The target is ribonuclease P from Streptococcus, possibly one domain of it: MKEIKDYLAYQGEQYRNPEKAGAEKDKMLDLRQKGQEARKTFTHLAECFQARHSDWNLHPTSQWMNQAQRLRPHFWGYLQREGHVTEPMMALRLYGNQNNWGISIEVSFVERKKDETTLSKQAKVLDVPVVEGIYYWVQKNDESYRV

The starting binder is an antibody Fv: VH: EVQLQESGPSLVKPSQTLSLTCSVTGDVNDKDAWSWIRKFPGNKLEYMGYIDDSGYTYYHPSLKSRISITRDTSKNQYYLQLNSVTTEDTATYYCASESEGVWGAGTTVTVSS VL: DIVLTQSPATLSVTPGDSVSLSCRASQSVGTYLHWYQQKSHESPRLLIKYASELESGIPSRFSGSGSGTDFTLSINSVETEDFGMYFCQQVKTLPETFGGGTKLEIK

Backbone model:
């Protein structure tokens, strides 16, 4: 979990290929290592979660930066039920900042309507067991906090 | 080369929602991040936020409670919604490619009764 | 937020003069500073990226220098097409921020 916290201290910073960074080369190498370690840690957590749900397949986890080379403040991994390629997926997502981050479960974007029915289905994410290093993170309107 | 063009109403009444569209054409990098920037009277520029290829959005803290940036990747269109506008939101609104540094020509929006 | 302070606010020159425009950051942005030109009713045009890298298609009379907190855009022998607004942008950390601009105008 230290790797994720360390990486999130740099969220939103601009990365540049170290070979093009001139005097910033060493800093860019350090950012790359932090991003790679954070992704590796998140992937391990997603694999631990997937291992408790053997009929679900984990897709490759997200990269640590976007194509504009800005460090992402979030990671995700999609899980899809074996043999159910046309059904909604679960998205295991990490969001936050250095001091207030967490992991959430999201139902697939096919279920994106936010009405009483879909919110009730999404609330079932709270039945997922919490493993070491994982916390529930609640976002309400424009506020978020750790539970 | 990529081209960006903003469109939407030029006049919005206070308390209403400002809605703008950014249409991206040409050599489009669908993995880019797309930002909204506005220029106030007096030439002050404000970075409003961006949306990236994952759908992740960043919003300027001062706008966070009333801004929404969304997209339709099948149309290469990116949308700005700004709720509860006031006369202080009168500005020229631009969209831009984060990786290319290419901006649209801008669309001027006046917020007035 | 990182504040970028440009000076002078207005610069009046005769074509053929050489000029330097200043951008100062309230904290270090390394070399993560871009320079734009904007003429009336046009989109901003990227001139210099990463403090000193000339954008493709920009005339070689434009150059940029600096790192950390102090940056300079130089125009060697101003041409009539160069008159307009110039602004700097830091892209190191969010929110990205812009300078107040320097208006380059004919004397």

The site consists mostly of target loops, including Gly12 to Arg16 and Asn66 to Pro73, beside the strand residues His74 and Trp76. Antibody residues carry the prefix HC (heavy chain) or LC (light chain), numbered sequentially along each chain; unprefixed residues belong to the target. All structures and outcomes here come from computer prediction, not from experiment.

Each design is compared with the reference, the best so far. The first reference is the starting antibody, which has no reliable binding orientation.

## Design 1: HC 50 and 52

HC Tyr50Ser and HC Asp52Glu alter CDR-H2, where no contacts can yet be assigned. The predicted effect is neutral, and neither is kept. HC Glu52 forms a salt bridge with Arg72 and a hydrogen bond to Asn66, while HC Ser50 finds no lasting partner. These contacts do not translate into an overall gain.

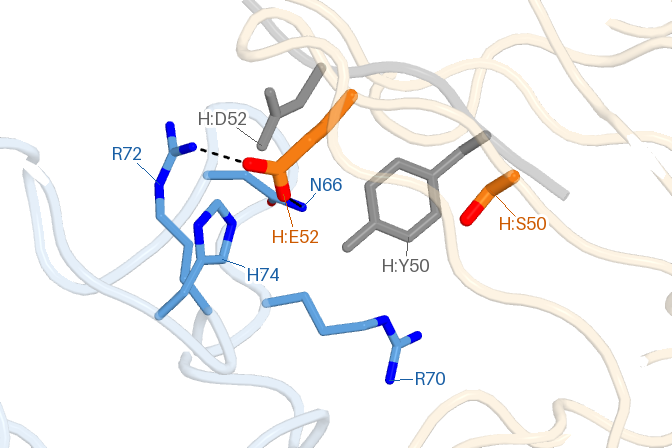
HC Asp52Glu and HC Tyr50Ser near Asn66, Arg70, Arg72 and His74, with old side chains gray, new ones orange and target residues blue. Here and below, any dashes link polar atoms that lie close in one sampled model; some don't hold up in repeat predictions, and the text doesn't count them.

## Design 2: HC 99 and LC 50

HC Ser99Arg in CDR-H3 accompanies LC Tyr50His in CDR-L2, again with no known contacts to lose. The pair is predicted to be harmless, but brings no gain and is dropped. The orientation remains uncertain, so little is learned about either position.

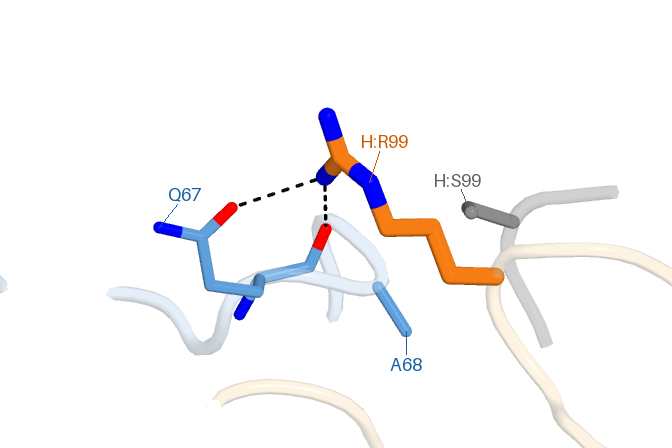
HC Ser99Arg near Gln67 and Ala68.

## Design 3: HC 53 and 59

HC Asp53Glu and HC Tyr59Arg change two CDR-H2 residues that have no assigned partners. Together they are predicted to stabilize the complex, and this design becomes the reference. HC Glu53 rests against Asn66 and forms a salt bridge with Arg72, while HC Arg59 pairs with Asp142. Complementary charges probably help settle the orientation, though either replacement could be responsible.

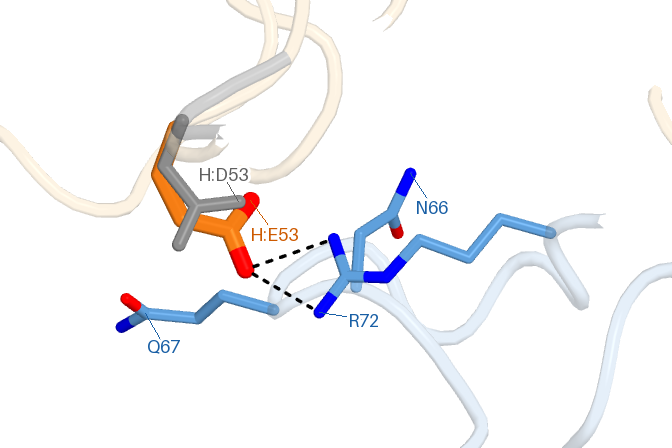
HC Asp53Glu near Asn66, Gln67 and Arg72, with the earlier binder superimposed.

## Design 4: HC 29 and 98

HC Asn29Phe replaces a CDR-H1 residue with no persistent target contact. HC Glu98Lys reverses a CDR-H3 charge that grazes Ala68 and Arg70. The predicted effect is strongly negative, and the reference stands. No dependable orientation survives. Repulsion between lysine and Arg70 is a plausible cause, although the bulky phenylalanine may also disturb its loop.

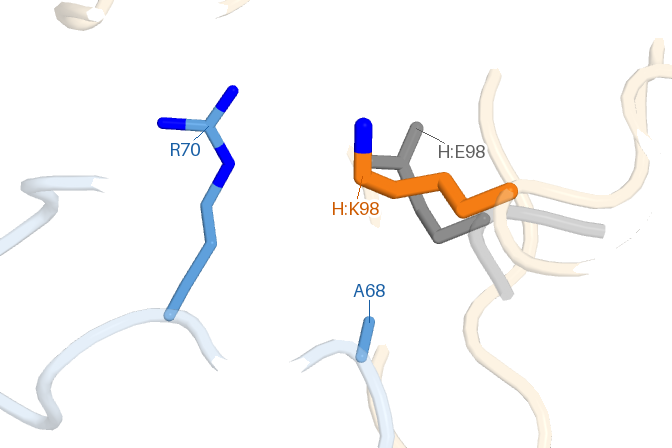
HC Glu98Lys near Ala68 and Arg70.

## Design 5: LC 31 and 50

LC Thr31Lys changes a CDR-L1 residue in light contact with Arg16 and Ala21, and LC Tyr50His shrinks a ring lying against Arg16. This combination is predicted to be very harmful and is discarded. The orientation becomes uncertain, perhaps because lysine repels Arg16 or histidine supports it less well. Design 2 tolerated the same histidine, but had no defined interface to lose.

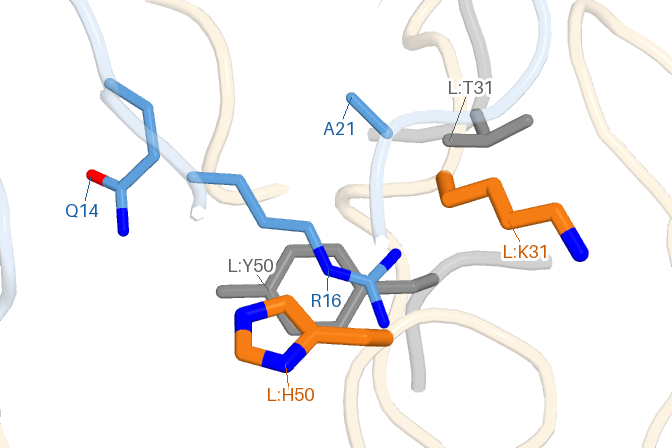
LC Tyr50His and LC Thr31Lys near Gln14, Arg16 and Ala21.

## Design 6: HC 56 and LC 96

HC Tyr56Val removes a CDR-H2 ring that leans on Pro73. LC Glu96Trp removes a CDR-L3 carboxylate paired with Arg70. These replacements are predicted to destabilize the complex severely, so neither is retained. The new contacts cannot be assigned. Aromatic rings stack well on proline and tryptophan cannot form a salt bridge, so both losses may matter.

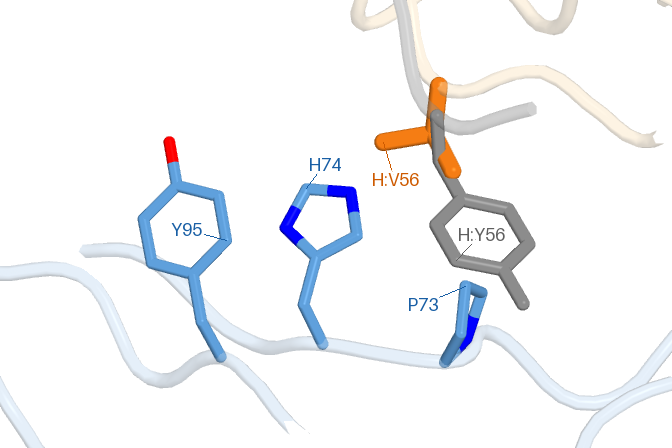
HC Tyr56Val near Pro73, His74 and Tyr95.

## Design 7: HC 50 and 52

HC Tyr50Phe takes the hydroxyl from a ring that contacts Arg70. HC Asp52Asn neutralizes a residue that touches Asn66 and forms a salt bridge with Arg72. The predicted effect is sharply negative, leaving the reference unchanged and the variant without a clear orientation. Asparagine is about the size of aspartate, which suggests that charge matters here, but the missing hydroxyl could contribute.

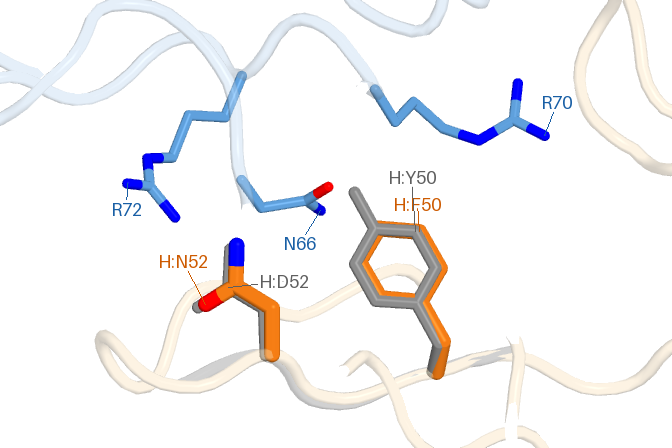
HC Asp52Asn and HC Tyr50Phe superimposed on the earlier complex, near Asn66, Arg70 and Arg72.

## Design 8: HC 50 and 52

HC Tyr50Phe, facing Arg70, now comes with HC Asp52His at the position that meets Asn66 and Arg72. The pair is predicted to be harmful, though less so than design 7, and is set aside. Again no orientation is reliable. Histidine also lacks the negative charge that suits Arg72; why it fares better than asparagine is unexplained.

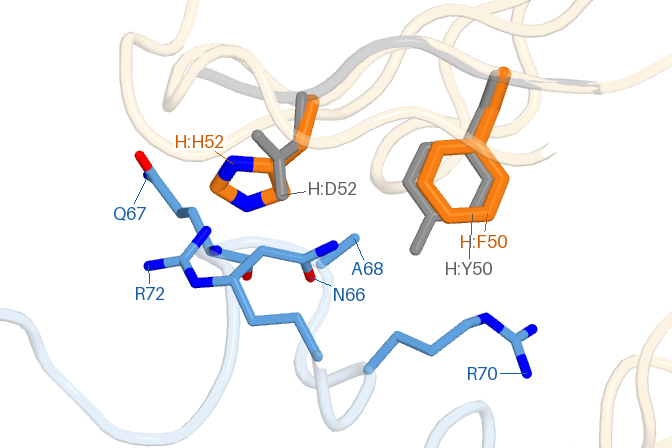
HC Asp52His and HC Tyr50Phe superimposed on the earlier complex, near Asn66, Gln67, Ala68, Arg70 and Arg72.

## Design 9: HC 58 and LC 32

HC Tyr58His alters a CDR-H2 residue with no regular partner, while LC Tyr32Ser removes a CDR-L1 ring touching Gln14, Arg16 and Met28. The change is predicted to be harmless, with no benefit, and the reference stays.

HC His58 remains unengaged, and LC Ser32 hydrogen-bonds to Gln14. Elsewhere, HC Ser54 and HC Tyr56 reach His74 and LC Thr31 bonds to Arg16, while HC Asp52 and HC Glu53 leave Asn66. Gains apparently balance losses, and the ring at LC 32 seems dispensable.

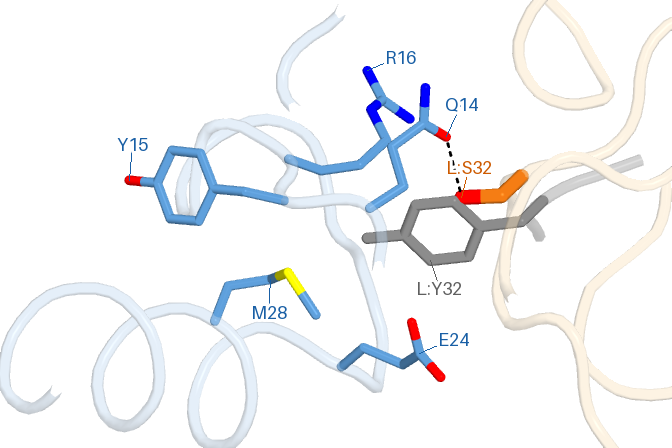
LC Tyr32Ser near Gln14, Tyr15, Arg16, Glu24 and Met28.

## Design 10: HC 56 and LC 30

HC Tyr56Ala strips away the ring on Pro73, and LC Gly30Lys adds a long side chain where CDR-L1 brushes Glu24. A large destabilization is predicted, and both are dropped. The complex has no settled arrangement. As in design 6, losing the ring is a likely cause, but replacing glycine may also strain the loop.

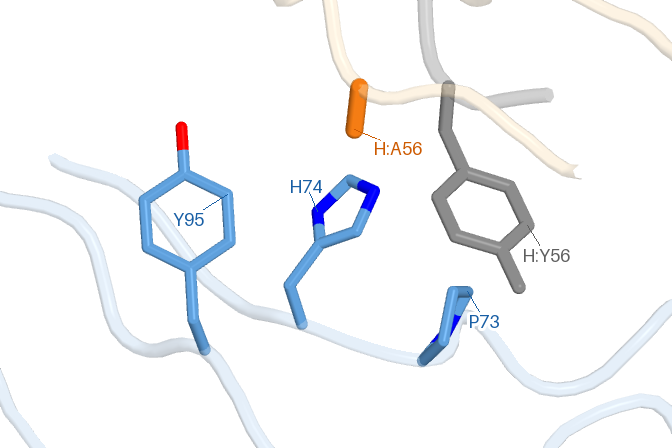
HC Tyr56Ala near Pro73, His74 and Tyr95.

## Design 11: HC 52 and LC 32

HC Asp52Ser removes the carboxylate beside Asn66 and Arg72. LC Tyr32Val shortens the side chain against Gln14, Arg16 and Met28. The predicted effect is strongly negative, so the reference holds. The orientation is again unresolved. Since LC 32 tolerated serine, the lost charge at HC 52 is the likelier cause.

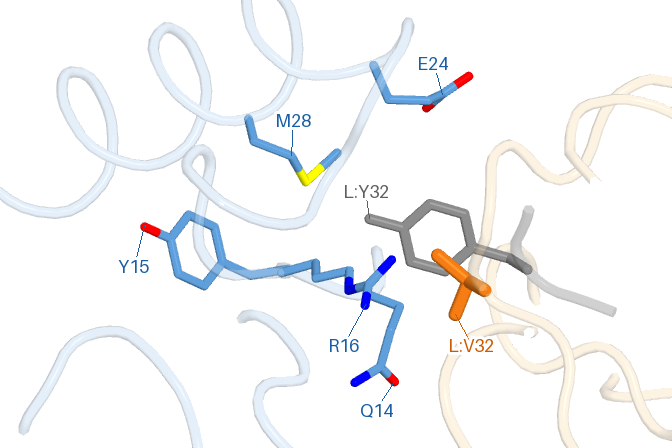
LC Tyr32Val near Gln14, Tyr15, Arg16, Glu24 and Met28.

## Design 12: HC 33 and LC 91

HC Ala33Val enlarges a CDR-H1 residue that just reaches Ala68. LC Val91Lys changes a CDR-L3 residue whose backbone hydrogen-bonds to Arg70. The pair is predicted to be helpful and enters the reference.

HC Val33 sits against Asn66 and Ala68, and LC Lys91 keeps the backbone bond. HC Asp52 and HC Glu53 lose touch with Asn66, as does LC Tyr32 with Met28. Valine may fill space that alanine left open, although its effect is not separated from the lysine's.

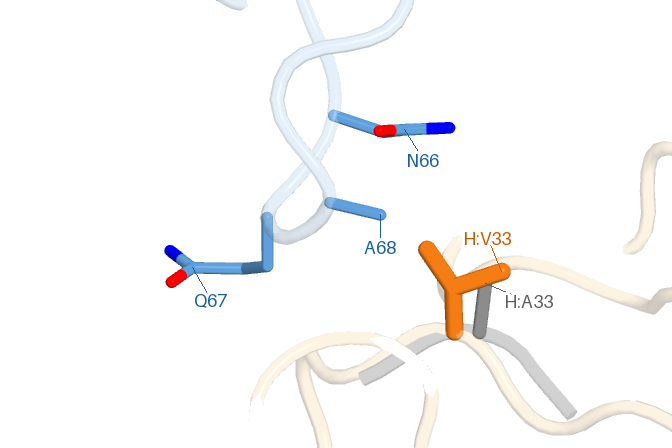
HC Ala33Val near Asn66, Gln67 and Ala68.

## Design 13: HC 32 and LC 32

HC Asp32Tyr replaces a CDR-H1 residue at the edge of Gln67, and LC Tyr32Ile replaces the ring now touching Gln14 and Arg16. The predicted effect is positive, and both are carried forward.

HC Tyr32 still only skims Gln67, and LC Ile32 contacts Gln14 alone. HC Val33 moves from Asn66 to Gln67, HC Tyr50 and HC Asp52 regain Arg70 and Asn66 respectively, and LC Lys92 loses a salt bridge with Glu24. The replaced residues' own contacts do not explain the gain, which may reflect a reseating of the interface.

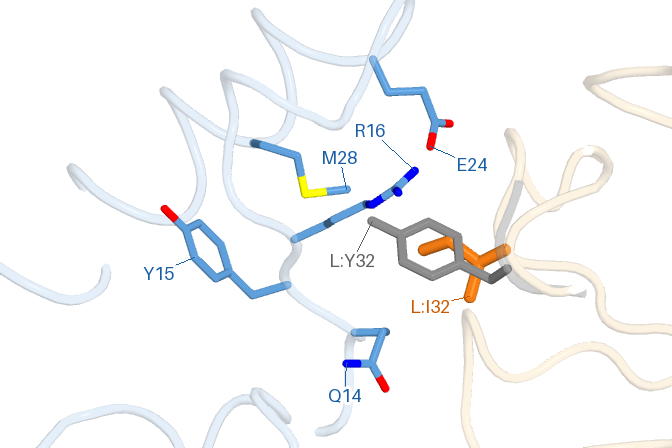
LC Tyr32Ile near Gln14, Tyr15, Arg16, Glu24 and Met28.

## Design 14: HC 31 and LC 52

HC Lys31Asp in CDR-H1 and LC Ser52Asp in CDR-L2 replace residues with no consistent target contact. The predicted effect is negligible, and neither is adopted. HC Asp31 touches Gln67, while LC Asp52 has no partner. Extra negative charge seems to add little without a positive group to pair with.

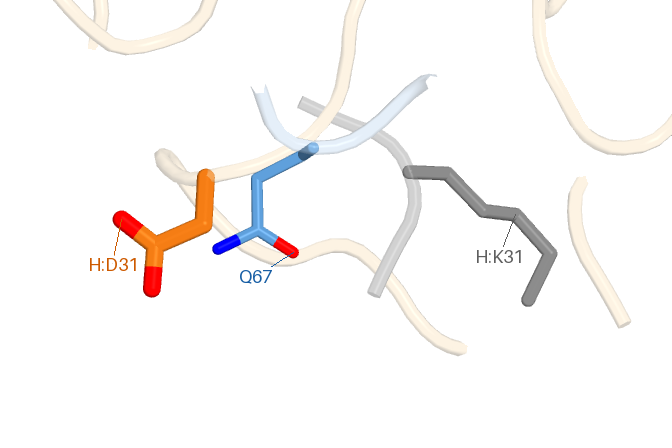
HC Lys31Asp near Gln67, with the earlier binder superimposed.

## The resulting interface

The best overall is design 13: VH: EVQLQESGPSLVKPSQTLSLTCSVTGDVNDKYVWSWIRKFPGNKLEYMGYIDESGYTYRHPSLKSRISITRDTSKNQYYLQLNSVTTEDTATYYCASESEGVWGAGTTVTVSS VL: DIVLTQSPATLSVTPGDSVSLSCRASQSVGTILHWYQQKSHESPRLLIKYASELESGIPSRFSGSGSGTDFTLSINSVETEDFGMYFCQQKKTLPETFGGGTKLEIK

It carries HC Asp32Tyr, HC Ala33Val, HC Asp53Glu, HC Tyr59Arg, LC Tyr32Ile and LC Val91Lys. Its predicted binding is far better than that of the start, though the modelled interface is only moderately certain.

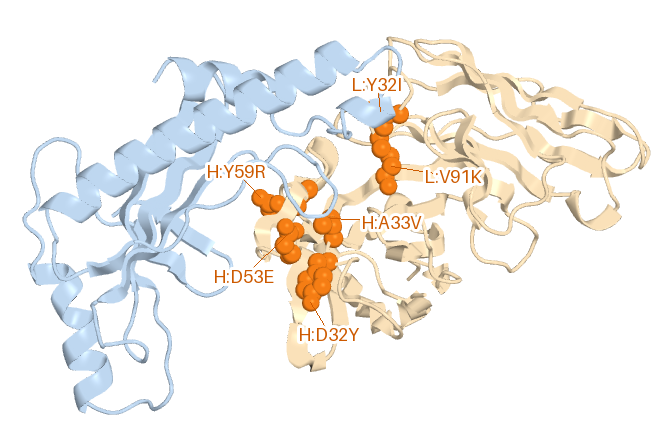
The final complex, with the target pale blue, the binder pale orange and side chains that differ from the start as orange spheres.

The predictions favor carboxylates aimed at three target arginines: HC Asp52 and HC Glu53 at Arg72, HC Glu98 and LC Glu96 at Arg70, and LC Glu53 at Arg16. Tyrosines add packing, with HC Tyr50 on Arg70, LC Tyr50 on Arg16, and HC Tyr56 on Pro73 and His74. Compact hydrophobic side chains suit HC 33, against Gln67 and Ala68, and LC 32, against Gln14, although the latter also accepts serine. LC Lys92 and LC Thr93 provide positive and polar partners for Glu13.

With the caution that every replacement was tested in a pair, the predictions argue against removing the charge at HC 52 or LC 96, shrinking the ring at HC 56, and placing lysine at HC 98 or LC 31, where it faces a target arginine.